User: Which surface does the binder cover on this flavin reductase from Virgisporangium?

The target sequence is: MPEQAPPEHTPRRPDWICRDCQEPWPCPTRQAMLLDERRDQPVAVVLYLAGCYQEASTQLTDLGPDAVYDRMFGWLGARSK

The starting minibinder is: MSELDRAVEDTARLARHLGNPRLSDQFERLARHLASLDGPAAHEVIRRFGSIGRTAVDQPDEFTDEPLEELGEIALEFVDIMREAARQ

Folding the sequences together gives this model.
């Protein structure tokens, strides 16, 4: 059965560009969605992004591990060390 | 039962408690990867995550915002361990 895909702002592999707005993922829209979800599901959001970090690190090989980290987590706000 | 298997089981119960079954699968994948990378640090963060998750399910009156924030911090420690390993 075909499924209709809602505009979810998910990443295209292997370049990790948002499928809906063509910005680097997490795009601004996805960041806002995840920040909203973090209020109720903080652990799930971080684990989700950790999985994305692990996968993106194998695909964005031109970036170093710190650059991929900044991309996946740098926008998360007051989560500074 | 191994320490990793116990943490995975405890986290599966936590995921059900939080209404997010995907959390269990994400934890298991990351924890198995982490266990393969860095022995003592990896084992400690896996153990800590599972223990807090178990307490949340077994003692829900004790599960407040502080344990939830701690679980989030431990999840970021998973990332820190992976990042340090990638720098090697």
């Amino acid at each position: 059965m075909p499924e209709q895909a809602p505009p979810e702002h998910t990443p295209r592999r292997p370049d990790w560009i948002c499928r809906d707005c063509q910005e680097p993922w997490p795009c601004p829209t996805r960041q806002a969605m995840l920040l909203d979800e973090r209020r109720d599901q903080p652990v799930a959001v971080v684990l989700y992004l950790a999985g994305c970090y692990q996968e993106a690190s194998t695909q964005l090989t031109d970036l170093g591990p710190d650059a991929v980290y900044d991309r996946m987590f740098g926008w998360l706000g007051a989560r500074s060390k | 039962m191994s320490e990793l298997d116990r943490a995975v089981e405890d986290t599966a119960r936590l995921a059900r408690h939080l209404g997010n079954p995907r959390l269990s699968d994400q934890f298991e994948r990351l924890a198995r990867h982490l266990a393969s990378l860095d022995g003592p640090a990896a084992h400690e963060v896996i153990r800590r995550f599972g223990s807090i998750g178990r307490t949340a399910v077994d003692q829900p009156d004790e599960f407040t915002d502080e344990p939830l924030e701690e679980l989030g911090e431990i999840a970021l420690e998973f990332v820190d361990i992976m990042r340090e390993a990638a720098r090697q």

Advisor: It covers a mostly helical surface. The target's Val43, Val46, Leu47, Ala50, Tyr53, Tyr69 and Phe73 form a hydrophobic patch, bordered by polar residues such as Gln41, Gln54 and Asp66. The binder meets it mainly with its second and fourth helices. All structures and binding effects here are computed, not measured.

User: Taking the starting binder as the current lead, Q26M would impair recognition of the target. True?

Advisor: True, recognition is predicted to suffer badly. The binder's Gln26 lies against the target's Leu47 and Tyr48. Methionine is similar in length but lacks the polar tip, and with it no reliable binding arrangement emerges.

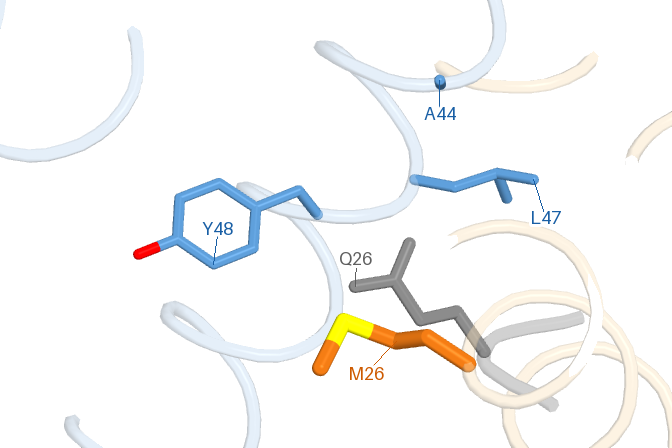
Q26M overlaid on the earlier pose near the target's Ala44, Leu47 and Tyr48, with the old side chain gray, the new one orange and target residues blue. Dashes in these pictures mark polar contacts in a single prediction; the discussion ignores those that don't recur across predictions.

User: True or false: V79I strengthens binding.

Advisor: False; predicted binding gets much weaker. The binder's Val79 nestles among the target's Ala50, Tyr53, Tyr69 and Phe73. Isoleucine adds just one carbon, yet the model cannot place the variant with confidence, which suggests a pocket with little spare room.

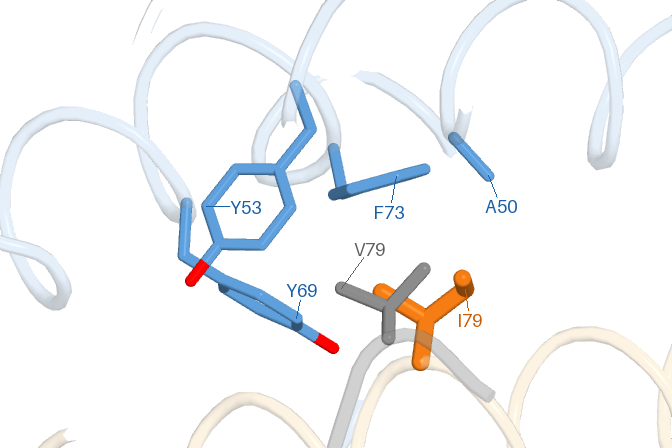
V79I among the target's Ala50, Tyr53, Tyr69 and Phe73.

User: Weaker or stronger: the binder with H33N+A35K+G72E?

Advisor: Neither, by prediction. The binder's Asn33 keeps histidine's contact with the target's Gln54 and adds a hydrogen bond to it, while position 35 stays off the interface. Where the binder's Gly72 only grazes the target, glutamate rests on Val46 and forms a salt bridge with Arg38. These additions bring no net gain, so the current lead stands.

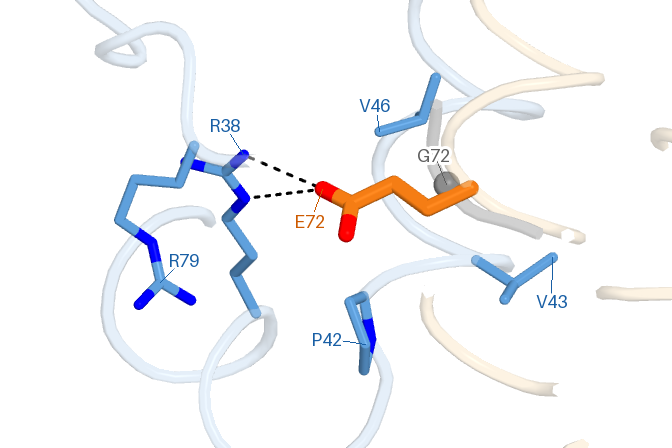
G72E near the target's Arg38, Val43 and Val46.

User: Does the L18M+R29S+R83Y variant hold on more tightly?

Advisor: Seemingly not; its modelled grip loosens sharply, leaving no dependable pose. In the current lead, Leu18 hydrogen-bonds through its backbone to the target's Gln41, Arg29 brushes the target's Gly51 and Gln54, and Arg83 lies on the target's Pro65 and Tyr69 while pairing with Asp66. Tyrosine cannot make that salt bridge, a plausible cost, though any of the mutations could be responsible.

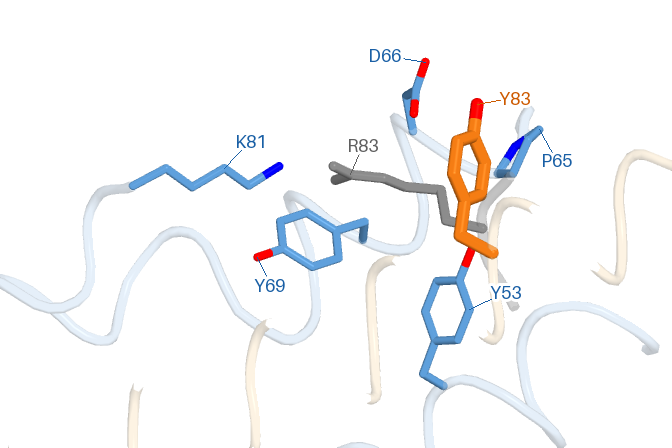
R83Y overlaid on the earlier pose near the target's Pro65, Asp66 and Tyr69.

User: What happens to binding when the binder carries Q26E?

Advisor: Predicted binding stays level. Glutamate has nearly the shape of glutamine and keeps its contacts with the target's Leu47 and Tyr48. Set beside methionine, this suggests that the position suits a polar tip, charged or not. The current lead is unchanged.

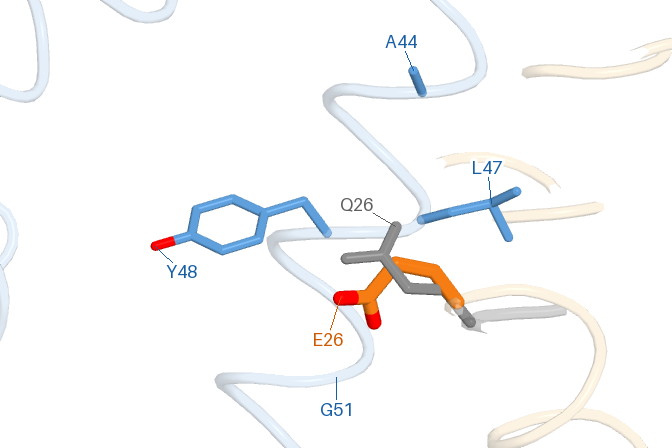
Q26E beside the target's Leu47 and Tyr48.

User: N20S would impair recognition. True?

Advisor: True, and the predicted loss is large. The binder's Asn20, in a loop, touches and hydrogen-bonds to the target's Gln41, whereas the shorter serine makes no lasting contact. The binder's Phe27 gains the target's Leu47, but its Leu23 and Phe49 lose the target's Val43, and its Ala75 loses Val46. The loop may help seat the helices.

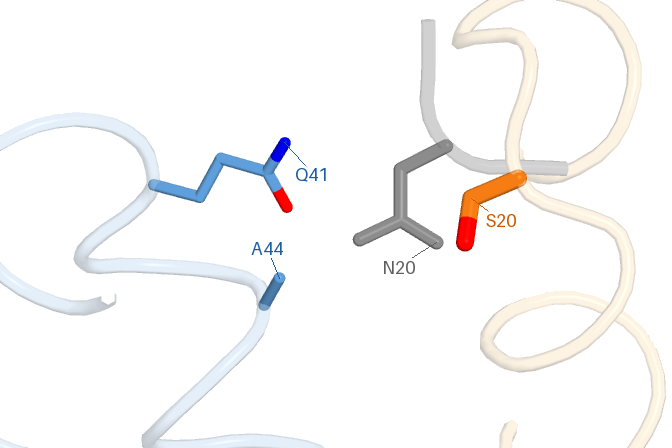
N20S near the target's Gln41 and Ala44.

User: True or false: F78I strengthens binding.

Advisor: False; computed binding gets far weaker. The binder's Phe78 leans on the target's Leu47, and isoleucine does not keep that contact. The binder's Phe27 picks up Leu47, while its Leu23, Phe49 and Leu71 all come away from the target's Val43. A side chain branched so near the backbone may disturb how the helices sit together.

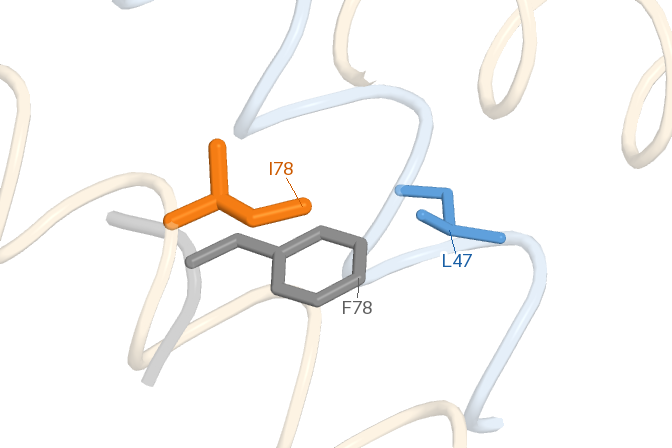
F78I near the target's Leu47.

User: Weaker or stronger: the binder with V79E?

Advisor: Much weaker, the prediction says, with no trustworthy pose. Replacing valine puts a longer, charged group into the pocket formed by the target's Ala50, Tyr53, Tyr69 and Phe73. Burying a charge is costly, and since isoleucine also fails, size probably matters too.

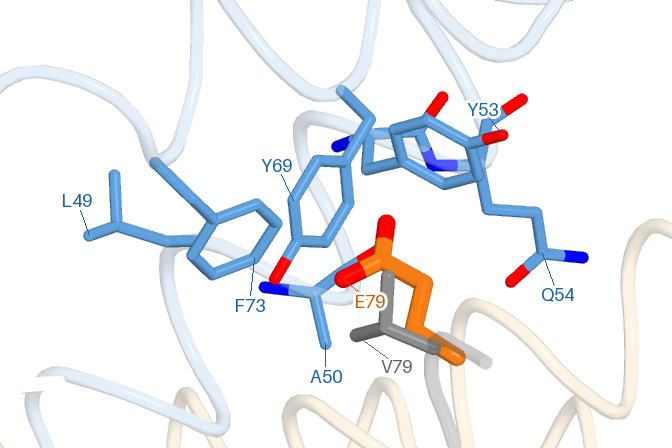
V79E overlaid on the earlier pose among the target's Ala50, Tyr53, Tyr69 and Phe73.

User: Does the Q26L+R83V+A86Y variant hold on more tightly?

Advisor: Seemingly not; its predicted grip is far looser, and its placement is uncertain. The mutations remove the polar tip beside the target's Tyr48, give up a salt bridge to its Asp66, and put a large ring where alanine meets its Pro65. Their effects cannot be separated.

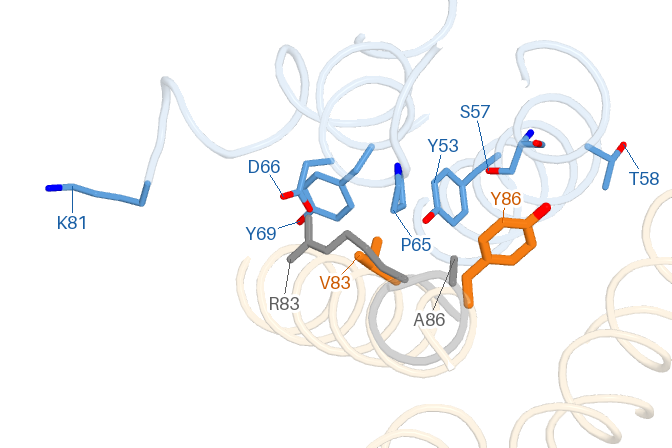
R83V and A86Y near the target's Pro65, Asp66 and Tyr69.

User: What happens with Q26L+L71Q+A75W?

Advisor: Binding is expected to deteriorate severely, and no convincing complex forms in the model. Besides losing Gln26, the binder trades the leucine on the target's Val43 for a polar residue, and the alanine against the target's Val46 and Leu47 for tryptophan. Crowding is plausible, but this variant cannot single it out.

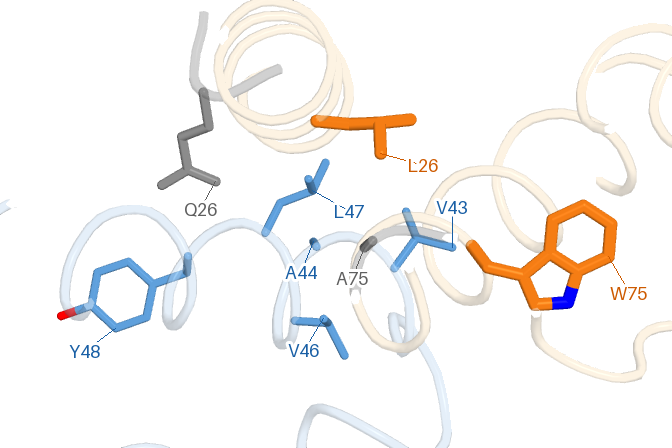
A75W and Q26L overlaid on the earlier pose near the target's Val46, Leu47 and Tyr48.

User: Q26M+R29Q+G72W would impair recognition. True?

Advisor: True, predicted recognition falls steeply. The binder's Trp72 spreads over the target's Arg38, Pro42, Val46 and Leu76, far beyond glycine's reach. However, the binder's Met26 leaves the target's Leu47 and Tyr48 for Gly51, its Ala75 loses Leu47, and its Gln29 has no steady partner. Q26M is damaging alone, so tryptophan need not be at fault.

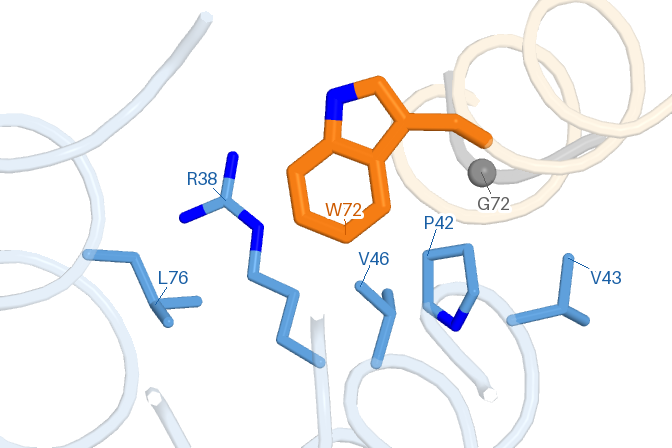
G72W near the target's Arg38, Pro42, Val46 and Leu76.

User: True or false: N20D+I52V+G72E strengthens binding.

Advisor: True, predicted binding improves, and this variant becomes the current lead. The binder's Glu72 again pairs with the target's Arg38 and rests on Val46. Its Asp20 only skims the target's Gln41 and Ala44, but its Arg22 takes over hydrogen bonding to Gln41, a replacement the serine variant lacks. Position 52 touches the target neither before nor after. G72E also appears in a variant with no gain, so the credit goes to the combination.

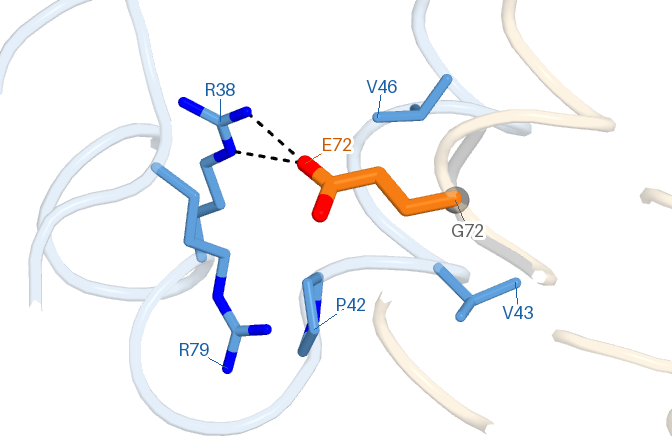
G72E beside the target's Arg38, Pro42 and Val46.

User: Weaker or stronger: this current lead with Q26M?

Advisor: Far weaker in the model. Methionine keeps the target's Tyr48 but trades Leu47 for Gly51. Although the binder's Phe27 gains Leu47, its Arg22 loses the hydrogen bond to the target's Gln41, its Leu23 loses Val43, and its Leu76 loses Phe73. The binder appears to shift as a whole.

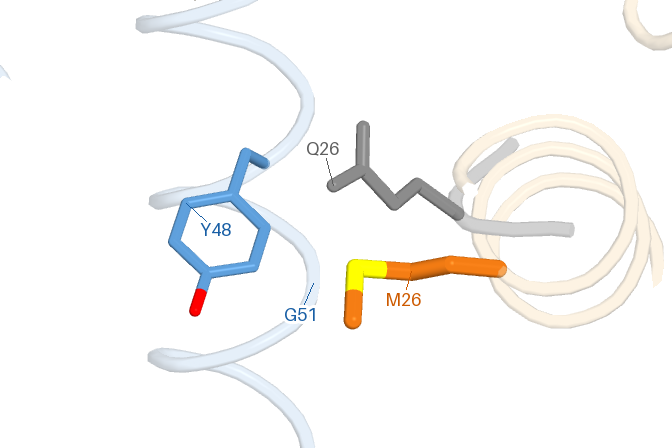
Q26M near the target's Tyr48 and Gly51, with the earlier binder overlaid on the new pose.

User: Does the M82L variant hold on more tightly?

Advisor: Seemingly not; its predicted grip stays similar. The binder's Met82 spans the target's Ala50, Tyr53 and Gln54, while leucine keeps only Tyr53, and the binder's Leu23 slips off the target's Ala44. Hydrophobic contact with the tyrosine may be enough here. The current lead keeps methionine.

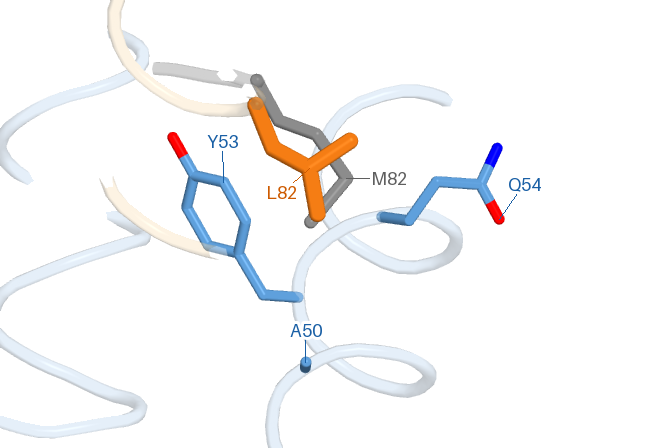
M82L near the target's Ala50, Tyr53 and Gln54.

User: What happens with Q26M+H33N+G53V?

Advisor: Predicted binding deteriorates, though less than with Q26M alone. This time the binder's Met26 retains the target's Leu47 and Tyr48 and adds Ala44. Its Asn33 adds a hydrogen bond to the target's Gln54, and its position 53 remains away from the target. These contacts do not explain the decline.

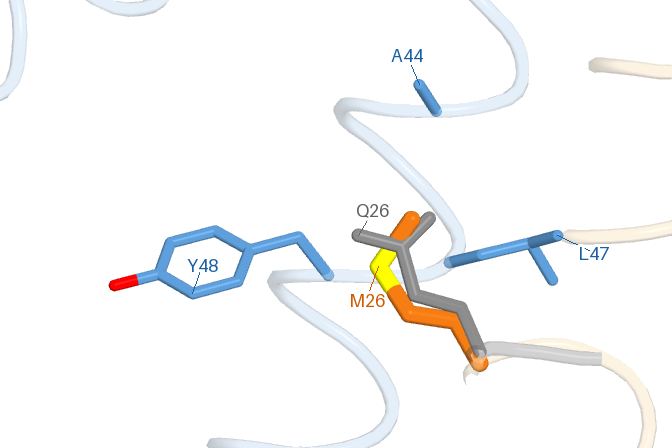
Q26M beside the target's Ala44, Leu47 and Tyr48.

User: R22I+L68Y+E69D would impair recognition. True?

Advisor: True, by a wide predicted margin. The binder's Arg22 forms a salt bridge with the target's Glu37 and a hydrogen bond with Gln41, and isoleucine can do neither. The binder's Tyr68, like the leucine before it, hardly meets the target, and its Gln26 loses the target's Leu47. Its Asp69 and Glu72 gain salt bridges to the target's Arg79, evidently without compensating. Losing Arg22 is a likely cause, though it is not tested alone.

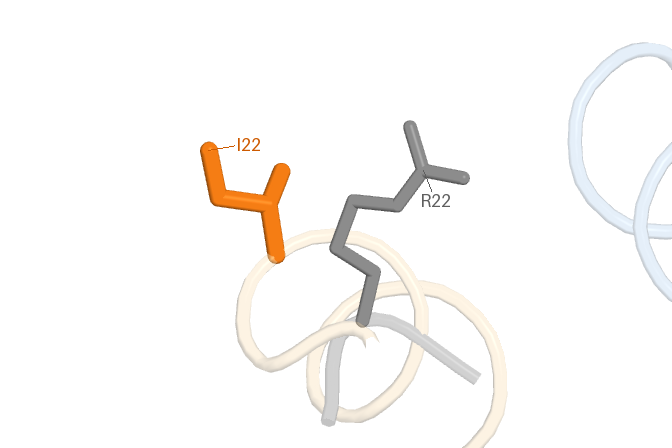
R22I with the earlier binder overlaid on the new pose, and no target residue near enough to draw.

User: True or false: L37I strengthens binding.

Advisor: False; computed binding is essentially unchanged. Neither leucine nor isoleucine at this position in the second helix makes steady contact with the target. The current lead stays as it is.

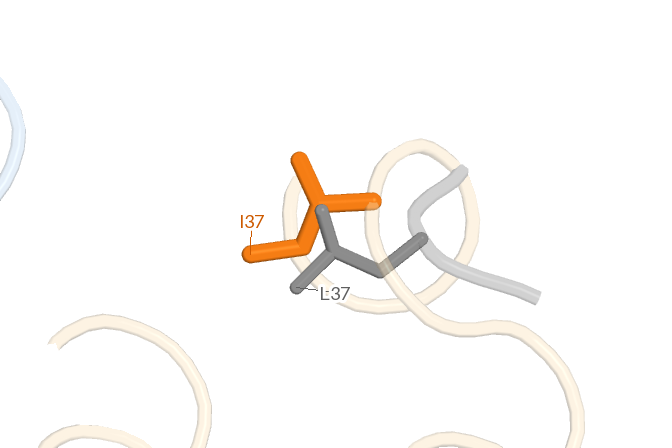
L37I, with no target residue near enough to draw.

User: Weaker or stronger: the binder with F78M?

Advisor: Stronger, by prediction, so the mutation joins the current lead. Methionine gives up phenylalanine's contact with the target's Leu47, and the binder's Gln26 loses Leu47 too, so the contacts do not account for the gain. Isoleucine also loses that contact yet fares badly in the starting binder. Perhaps a flexible, unbranched chain lets the helices settle better.

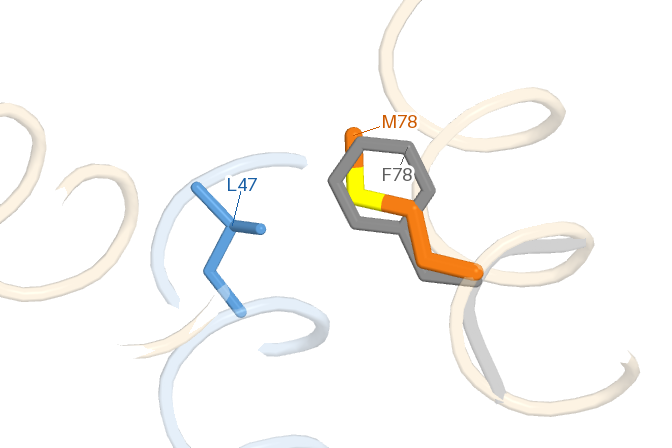
F78M near the target's Leu47.

User: Which design comes out best overall?

Advisor: The starting binder with N20D+I52V+G72E+F78M. It is predicted to bind better than the start, with a confidently modelled interface.

Its sequence is: MSELDRAVEDTARLARHLGDPRLSDQFERLARHLASLDGPAAHEVIRRFGSVGRTAVDQPDEFTDEPLEELEEIALEMVDIMREAARQ

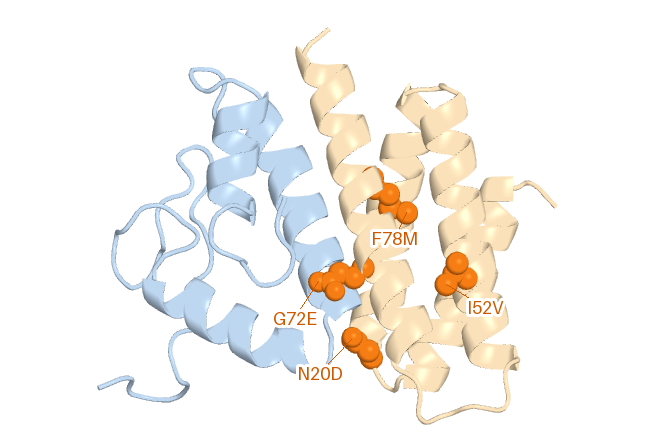
The whole final complex, with the target pale blue, the binder pale orange and side chains that differ from the start as orange spheres.

User: What does this target want from a binder?

Advisor: The predictions favor a closely fitted hydrophobic center. The binder's Val79 fills the pocket at the target's Ala50, Tyr53, Tyr69 and Phe73. Around it, the binder's Leu23, Phe49, Leu71, Ala75 and Leu76 cover the target's Val43, Val46 and Leu47. Binder position 82 accepts methionine or leucine against the target's Tyr53, and position 78 does best with methionine.

At the rim, they favor polar partners: binder Arg22 for the target's Glu37 and Gln41, binder Glu72 for its Arg38, and binder Arg83 and Arg87 for its Asp66, although none of these is tested alone. Binder position 26 suits glutamine or glutamate beside the target's Tyr48.

They argue against a larger or charged residue at binder position 79, methionine at 26, isoleucine at 78, and leaving the target's Gln41 without a hydrogen-bond partner. Extra contacts alone are no guarantee of better predicted binding.